Nanobody variants against an SRPBCC domain-containing protein

Target, an SRPBCC domain-containing protein from Gammaproteobacteria: MIRSNSSTDFESLQVRRFVPASPDCVFRAWTDPEELKKWWGPKGVNCQSVIIDLRVGGQYRIANELPDGSVLWISGTFEIIEKPHLLIYTWIVENESPTTERVEVRFTQLESGTEVVLTHTRIATQVLNEQHQQGWNGCLDGLVASFGNGGYA

Starting nanobody (VHH): QVQLQESGGGLVQAGGSLRLSCAASGRTLGISAMGWFRKAPGKEREFVAAIRLGSGYTYYADSVKGRFAFSRDNAKNTVYLQMNSLKPEDTAVYYCVATERLYLFGIKEDDFDYWGQGTQVTVSS

Predicted starting complex, target first:
């Protein structure tokens, strides 16, 4: 696993989940706006809007309504798209993030589903890293649940 | 880590004004928001106001809306709270607070990891 620290003291995190669905299905959950809306956001966050231009250099924007009614936009640019196994993109909370962060998602075929390994780097502080980790754990639990107890999708 | 230095408290007549300031020093790169809580005798600490240092977006408790206003000087890690139309119920120790948390789900004491020593504001009737 690659940690993208440069000449600064950046933080990073990694989260793993097994999803009982094919890599194509899980990749689509990340890249199709209507699918992403179904699982996106930790508890209490409502995903209002997803815009995705899925190409290298294309941009995405995700609107996150927080419990207090405010909206935080997450956006970035796709750096690498290797369907259905690898997605790499930048990550910024618009007008709030102190640095431009980076997310790498690997989708590996297993016997009965997909291993998702998400690596989030260039995070400015340990506190923000802990917030991101909590957020990803909640989101990815939702992703796994969205494919249900029914087996493969 | 992060140190917070408050100033500007004091005694003022009801209807008067005070300006509080808070300067942050140390490892300030990751501070996302600063704000104020207050503690009056016999009451729990309560949120007063906060400002996101990136966007400048401000939050105010209902009890101070329209009377208190944030400002930020020259993108330095110093914030000001202008307190106008002060009332005796504004009497309290005011604590500067700061956080590295980007996602604030409500404004709670536990969202803020850095606290100043407090400055007394007394509003006489």
């Amino acid at each position: 696993m690659i940690r993208s620290n440069s000449s600064t003291d950046f933080e990073s995190l990694q989260v793993r989940r097994f999803v009982p669905a094919s890599p194509d299905c899980v990749f689509r959950a990340w890249t199709d706006p209507e699918e992403l809306k179904k699982w996106w956001g930790p508890k209490g966050v409502n995903c209002q809007s997803v815009i995705i231009d899925l190409r290298v250099g294309g941009q995405y924007r995700i609107a996150n309504e927080l419990p207090d009614g405010s909206v935080l936009w997450i956006s970035g640019t796709f750096e690498i798209i290797e369907k259905p196994h690898l997605l790499i993109y930048t990550w910024i909370v618009e007008n709030e993030s102190p640095t431009t962060e980076r997310v790498e998602v690997r989708f590996t075929q297993l016997e009965s589903g997909t291993e998702v390994v998400l690596t989030h780097t260039r995070i400015a502080t340990q506190v923000l890293n802990e917030q991101h980790q909590q957020g990803w754990n909640g989101c990815l639990d939702g992703l796994v649940a969205s494919f249900g107890n029914g087996g493969y999708a | 880590q992060v140190q917070l230095q408050e100033s500007g408290g004091g005694l003022v007549q009801a209807g008067g004004s005070l300006r509080l300031s808070c300067a942050a020093s140390g490892r300030t790169l990751g501070i996302s928001a600063m704000g104020w809580f207050r503690k009056a005798p016999g009451k729990e600490r309560e949120f007063v106001a906060a400002i996101r240092l990136g966007s400048g977006y401000t939050y105010y408790a209902d009890s101070v809306k329209g009377r208190f206003a944030f400002s930020r000087d020259n993108a330095k890690n110093t914030v000001y709270l202008q307190m106008n139309s002060l009332k005796p119920e504004d009497t309290a120790v005011y604590y500067c607070v700061a956080t590295e948390r980007l996602y604030l789900f409500g404004i709670k004491e536990d969202d803020f990891d850095y606290w100043g020593q407090g400055t007394q504001v007394t509003v006489s009737s």

The site combines a helical stretch of the target (Val127 to Gly135), strand residues such as Ser70, Leu72 and Val93, and loops that include Asn95 to Pro98. Numbering is sequential along each chain rather than by an antibody scheme. All structures and effects on binding here are computed estimates, with nothing measured.

Each trial alters the parent sequence, meaning the best nanobody so far. The first parent is the starting design, which cannot be placed reliably on the target.

Trial 1. Proline in place of Arg52 (CDR2), with arginine in place of Tyr103 (CDR3), is predicted to diminish binding. The nanobody's position remains uncertain, so contacts offer no explanation.

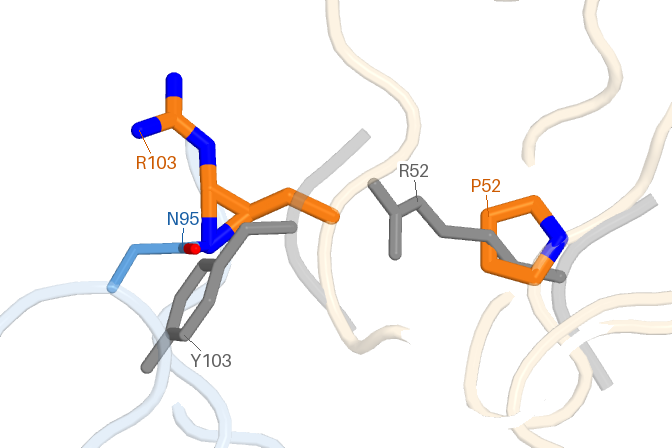
Pro52 and Arg103 near target Asn95, with the parent overlaid on the new pose; old side chains are gray, new ones orange and target residues blue. Throughout, dashed lines are the polar contacts of just the one model drawn; the discussion ignores those that don't recur across predictions.

Trial 2. With valine in place of Gly30 (CDR1) and asparagine in place of Arg101 (CDR3), predicted binding diminishes. Again there is no dependable interface to interpret.

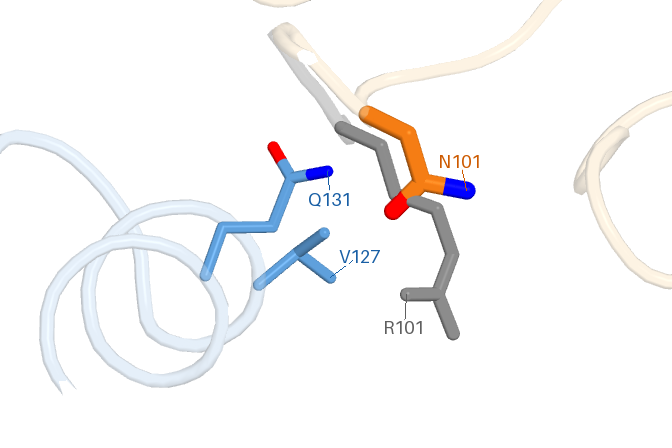
Asparagine in place of Arg101, with target Val127 and Gln131.

Trial 3. Asparagine in place of Glu100 (CDR3) is predicted to diminish binding. It removes a negative charge, but the pose is too uncertain to show why that might matter.

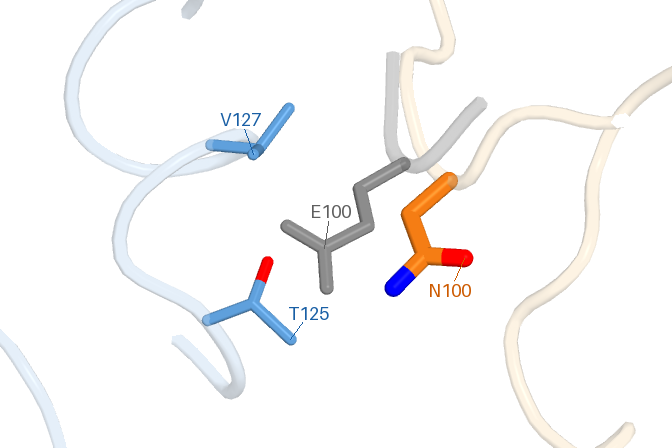
Asparagine in place of Glu100, with target Thr125 and Val127.

Trial 4. Glycine in place of Ser55 (CDR2) and lysine in place of Arg101 together diminish predicted binding. The nanobody still finds no settled position, and the starting design remains the parent.

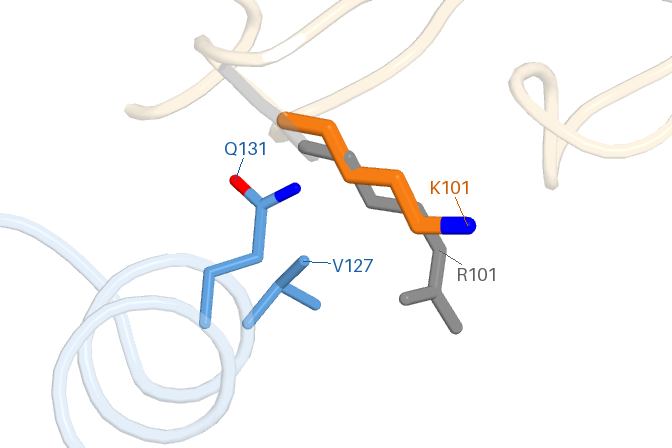
Lysine in place of Arg101, with target Val127 and Gln131.

Trial 5. Lysine in place of Arg101, now with phenylalanine in place of Tyr103, is predicted to boost binding greatly. A credible complex appears, in which Lys101 lies against target Val127 and Gln131 while Phe103 grazes Leu66, Leu72 and Gln131. Dropping the tyrosine hydroxyl may suit those leucines. Lysine did not rescue trial 4, but it had a different partner there, so neither change can take sole credit. This becomes the parent sequence.

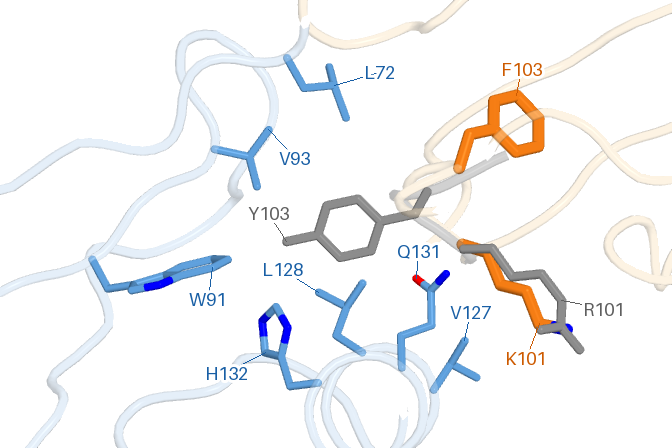
Lys101 and Phe103 with target residues including Leu72, Val93, Val127 and Gln131.

Trial 6. Valine in place of Phe103 sharply diminishes predicted binding. Although the ring touched the target only lightly, the complex loses its definition without it. Hydrophobicity alone is apparently insufficient, and a short, branched side chain may lack the reach.

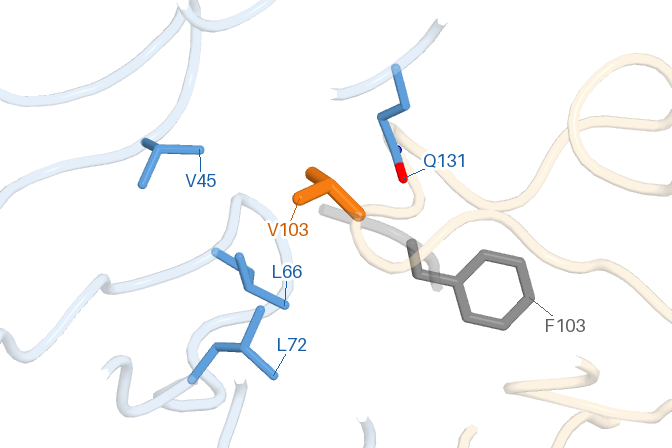
Valine in place of Phe103, with target Val45, Leu66, Leu72 and Gln131.

Trial 7. Valine in place of Gly54 (CDR2), with histidine in place of Lys101, is predicted to diminish binding. Both keep their predecessors' contacts, Val54 brushing target Asn95 and Glu96 and His101 meeting Val127 and Gln131. However, the nanobody's Ser55 loses its backbone hydrogen bond to target Asn95, perhaps because the neighboring valine restricts the loop.

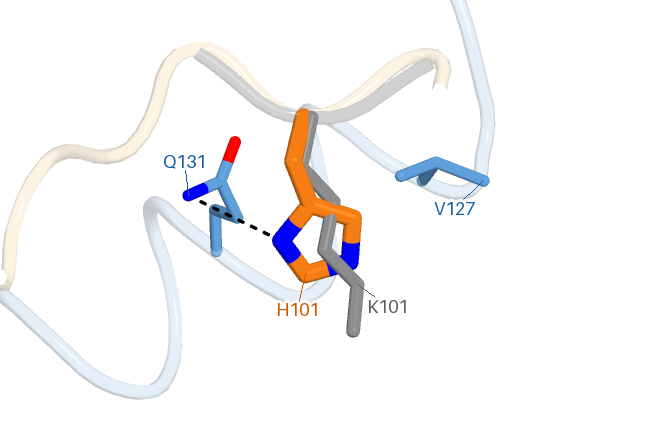
Histidine in place of Lys101, with target Val127 and Gln131.

Trial 8. Isoleucine in place of Gly106 (CDR3) also diminishes predicted binding. Glycine skimmed target Leu66 and Pro67, whereas isoleucine finds no lasting partner and the nanobody moves. Its Leu102 gains target Val93 and Glu96, and Phe103 gains Leu72. Meanwhile Tyr59 loses its packing and hydrogen bond with target Ser70, and Leu104 leaves Gln131. The loop may need glycine's compactness or flexibility here.

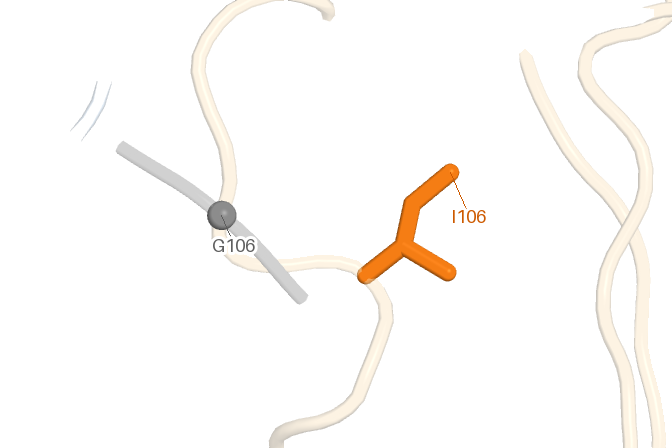
Isoleucine in place of Gly106, with the parent overlaid on the new pose and no target residue near enough to draw.

Trial 9. Aspartate in place of Ser55 and phenylalanine in place of Tyr59, both in CDR2, are predicted to diminish binding severely. Ser55 had hydrogen bonds to target Asn95 and Glu96, while Tyr59 rested on Asp68 and Ser70 and hydrogen bonded to the latter. The variant has no reliable placement. Repulsion between aspartate and Glu96 is a plausible cause, as is the missing tyrosine hydroxyl.

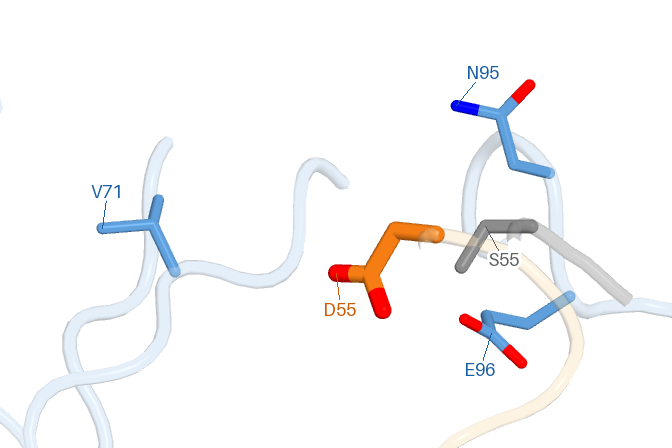
Aspartate in place of Ser55, with target Val71, Asn95 and Glu96.

Trial 10. With lysine in place of Leu29 (CDR1) and tryptophan in place of Phe103, binding is predicted to diminish. Position 29 loses a faint contact with target Ile2 and Arg3. Tryptophan spreads across target Asn64, Leu66, Leu72, Ile74 and Gln131, and its backbone hydrogen bonds to Gln131. The nanobody resettles much as in trial 8, with the same losses at Tyr59 and Leu104. Broader contact at one position need not improve the whole design.

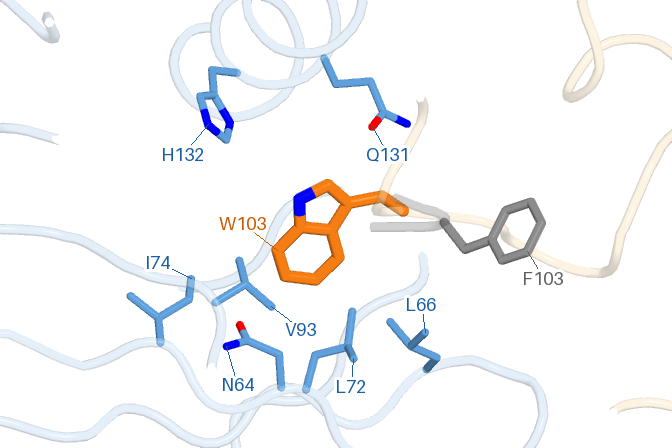
Tryptophan in place of Phe103, with target residues including Asn64, Leu66, Leu72, Ile74 and Gln131.

Trial 11. Proline in place of Leu102 (CDR3), with tyrosine in place of Phe103, greatly diminishes predicted binding. Leu102 had leaned on target Leu128 and made a backbone hydrogen bond to Gln131, but now the whole pose is uncertain. Proline lacks a backbone NH and could distort the loop, while tyrosine restores the hydroxyl of the poorly placed starting design.

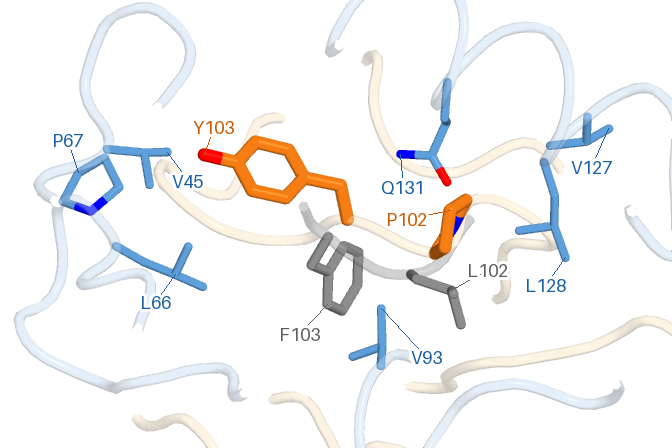
Pro102 and Tyr103 overlaid on the parent's pose, with target residues including Leu66, Leu128 and Gln131.

Trial 12. Serine in place of Tyr57 (CDR2) and methionine in place of Leu102 leave predicted binding about the same. Methionine keeps leucine's contacts and adds target Val93, Glu96 and Ser97. Position 57 lets go of target Ser70, and the nanobody's Tyr59 loses both its Asp68 contact and its Ser70 hydrogen bond. Gains and losses may cancel, and the trial 5 design stays the parent.

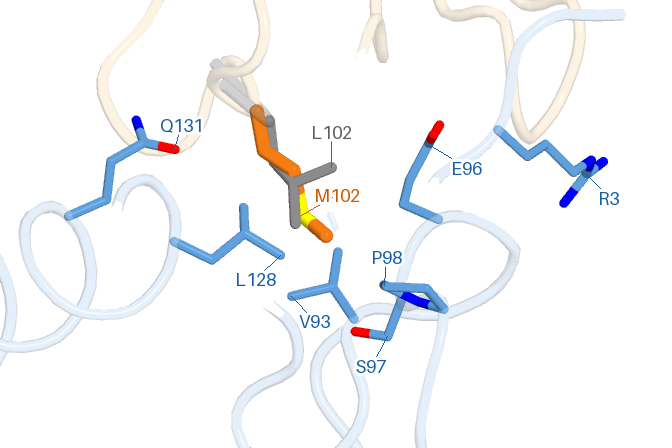
Methionine in place of Leu102, with target residues including Val93, Glu96, Ser97, Leu128 and Gln131.

Trial 13. Phenylalanine in place of Ser32 (CDR1) is predicted to boost binding. Serine had no consistent partner, whereas the ring sits against target Pro98, a good nonpolar surface for an aromatic. As the nanobody adjusts, Leu102 gains target Val93 and Glu96, and Phe103 nestles among Leu72, Val93, Leu128, Gln131 and His132. The added packing apparently outweighs losing the salt bridge from Arg52 to target Glu96, along with Tyr59's packing against Ser70 and Leu104's against Gln131. This is the new parent sequence.

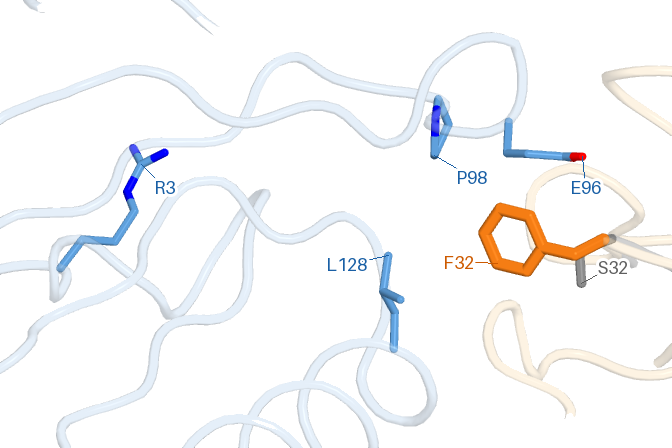
Phenylalanine in place of Ser32, with target Arg3, Glu96, Pro98 and Leu128.

Trial 14. Valine in place of Gly30, with threonine in place of Phe103, is predicted to diminish binding markedly. Valine, like glycine, only brushes target Thr125. Threonine gives up the ring's close packing and backbone hydrogen bond, merely skimming target Leu66, Leu72 and Gln131, although Phe32 gains Leu128. Given trial 6, the missing ring is the likelier cause.

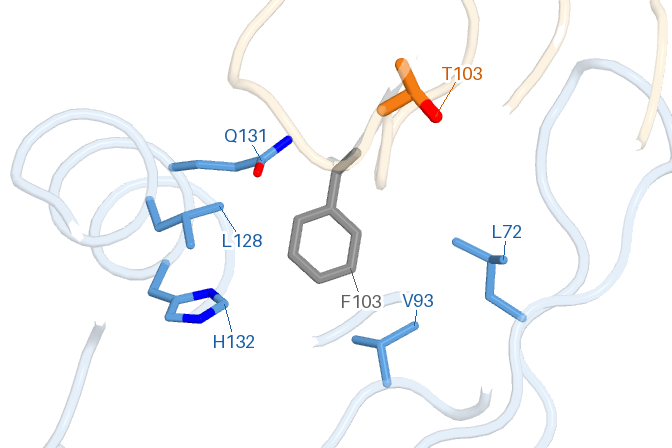
Threonine in place of Phe103, with target Leu72, Val93, Leu128, Gln131 and His132.

Trial 15. Tyrosine in place of Leu104 (CDR3) brings a steep drop in predicted binding. Leucine lightly touched target Leu66 and Asp68, while tyrosine presses against Leu72 and Gln131. The nanobody reorients, and Phe103 loses target Leu72, Val93 and Leu128. Tyrosine may be competing with its neighbor for the same surface. New contacts from Phe32 to target Glu96 and Lys101 to Val127 do not compensate.

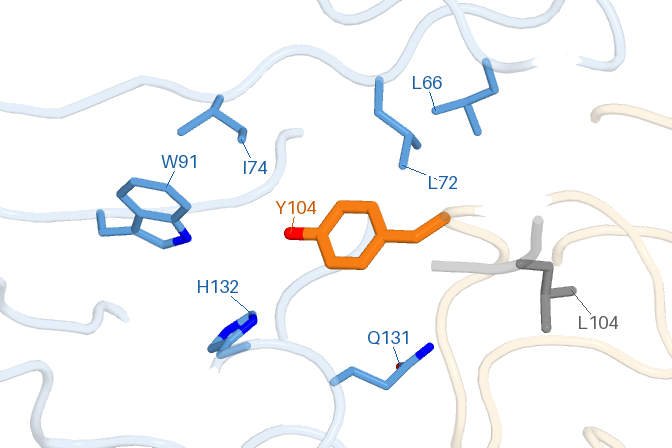
Tyrosine in place of Leu104, with the parent overlaid on the new pose and target residues including Leu72 and Gln131.

Trial 16. Phenylalanine in place of Gly30, with glutamine in place of Tyr57, is predicted to boost binding. Where glycine hardly reached target Thr125, the ring covers Pro98, Ala124 and Thr125. Gln57 only grazes target Ser70 and Val71, where tyrosine had rested on Ser70. In the altered pose, Phe32 gains target Leu128, Lys101 gains Val127, and Arg52 regains its salt bridge to Glu96. Leu102 and Phe103 both lose Val93, and Phe103 also leaves Leu72, so such losses alone cannot explain trial 15. The new ring may drive the gain, but neither change is tested alone. Both are kept.

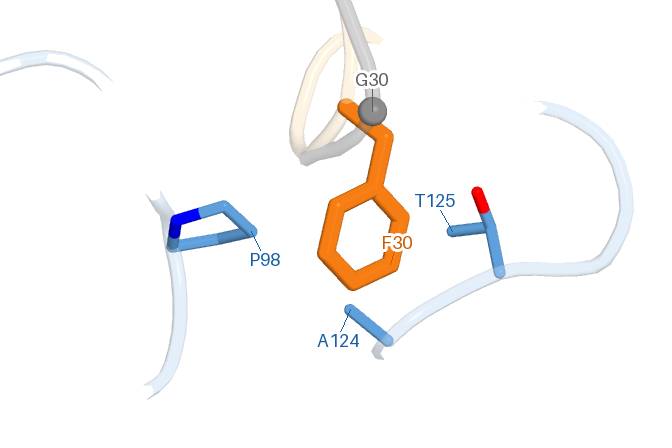
Phenylalanine in place of Gly30, with target Pro98, Ala124 and Thr125.

The trial 16 design is the best overall, with a confidently modelled interface and far better predicted binding than the start. It carries Phe30, Phe32, Gln57, Lys101 and Phe103.

Final nanobody: QVQLQESGGGLVQAGGSLRLSCAASGRTLFIFAMGWFRKAPGKEREFVAAIRLGSGQTYYADSVKGRFAFSRDNAKNTVYLQMNSLKPEDTAVYYCVATEKLFLFGIKEDDFDYWGQGTQVTVSS

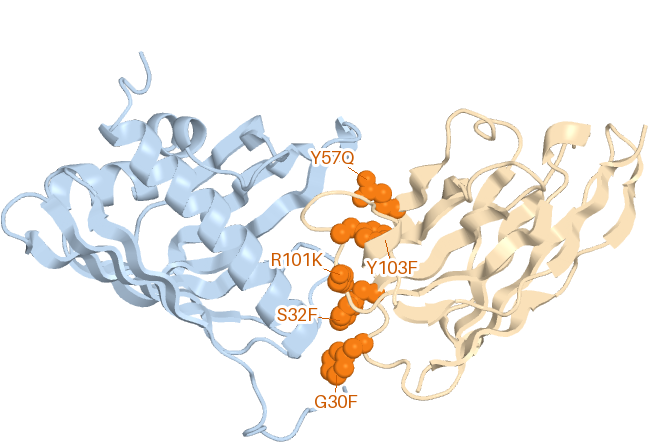
The final complex, with the target pale blue, the nanobody pale orange and side chains that differ from the start as orange spheres.

For this target, the predictions favor aromatic rings at nanobody positions 30 and 32, flanking target Pro98. In CDR2 they favor polar partners: Arg52 opposite target Glu96, Ser55 hydrogen bonding to Asn95 and Glu96, and Tyr59 against Asp68 and Ser70. CDR3 covers the target's helical stretch, with Glu100 and Lys101 at Val127, Leu102 at Leu128, Leu104 at Gln131, and Phe105 at Gln134, Gly135 and nearby Pro42. Phenylalanine is the favored residue at 103, even though it is not among the main final contacts.

The predictions argue against valine at 103, tyrosine at 104, isoleucine at 106 and asparagine at 100. Threonine at 103, proline at 102 and an acid at 55 also look unfavorable, though each is tested only alongside another change.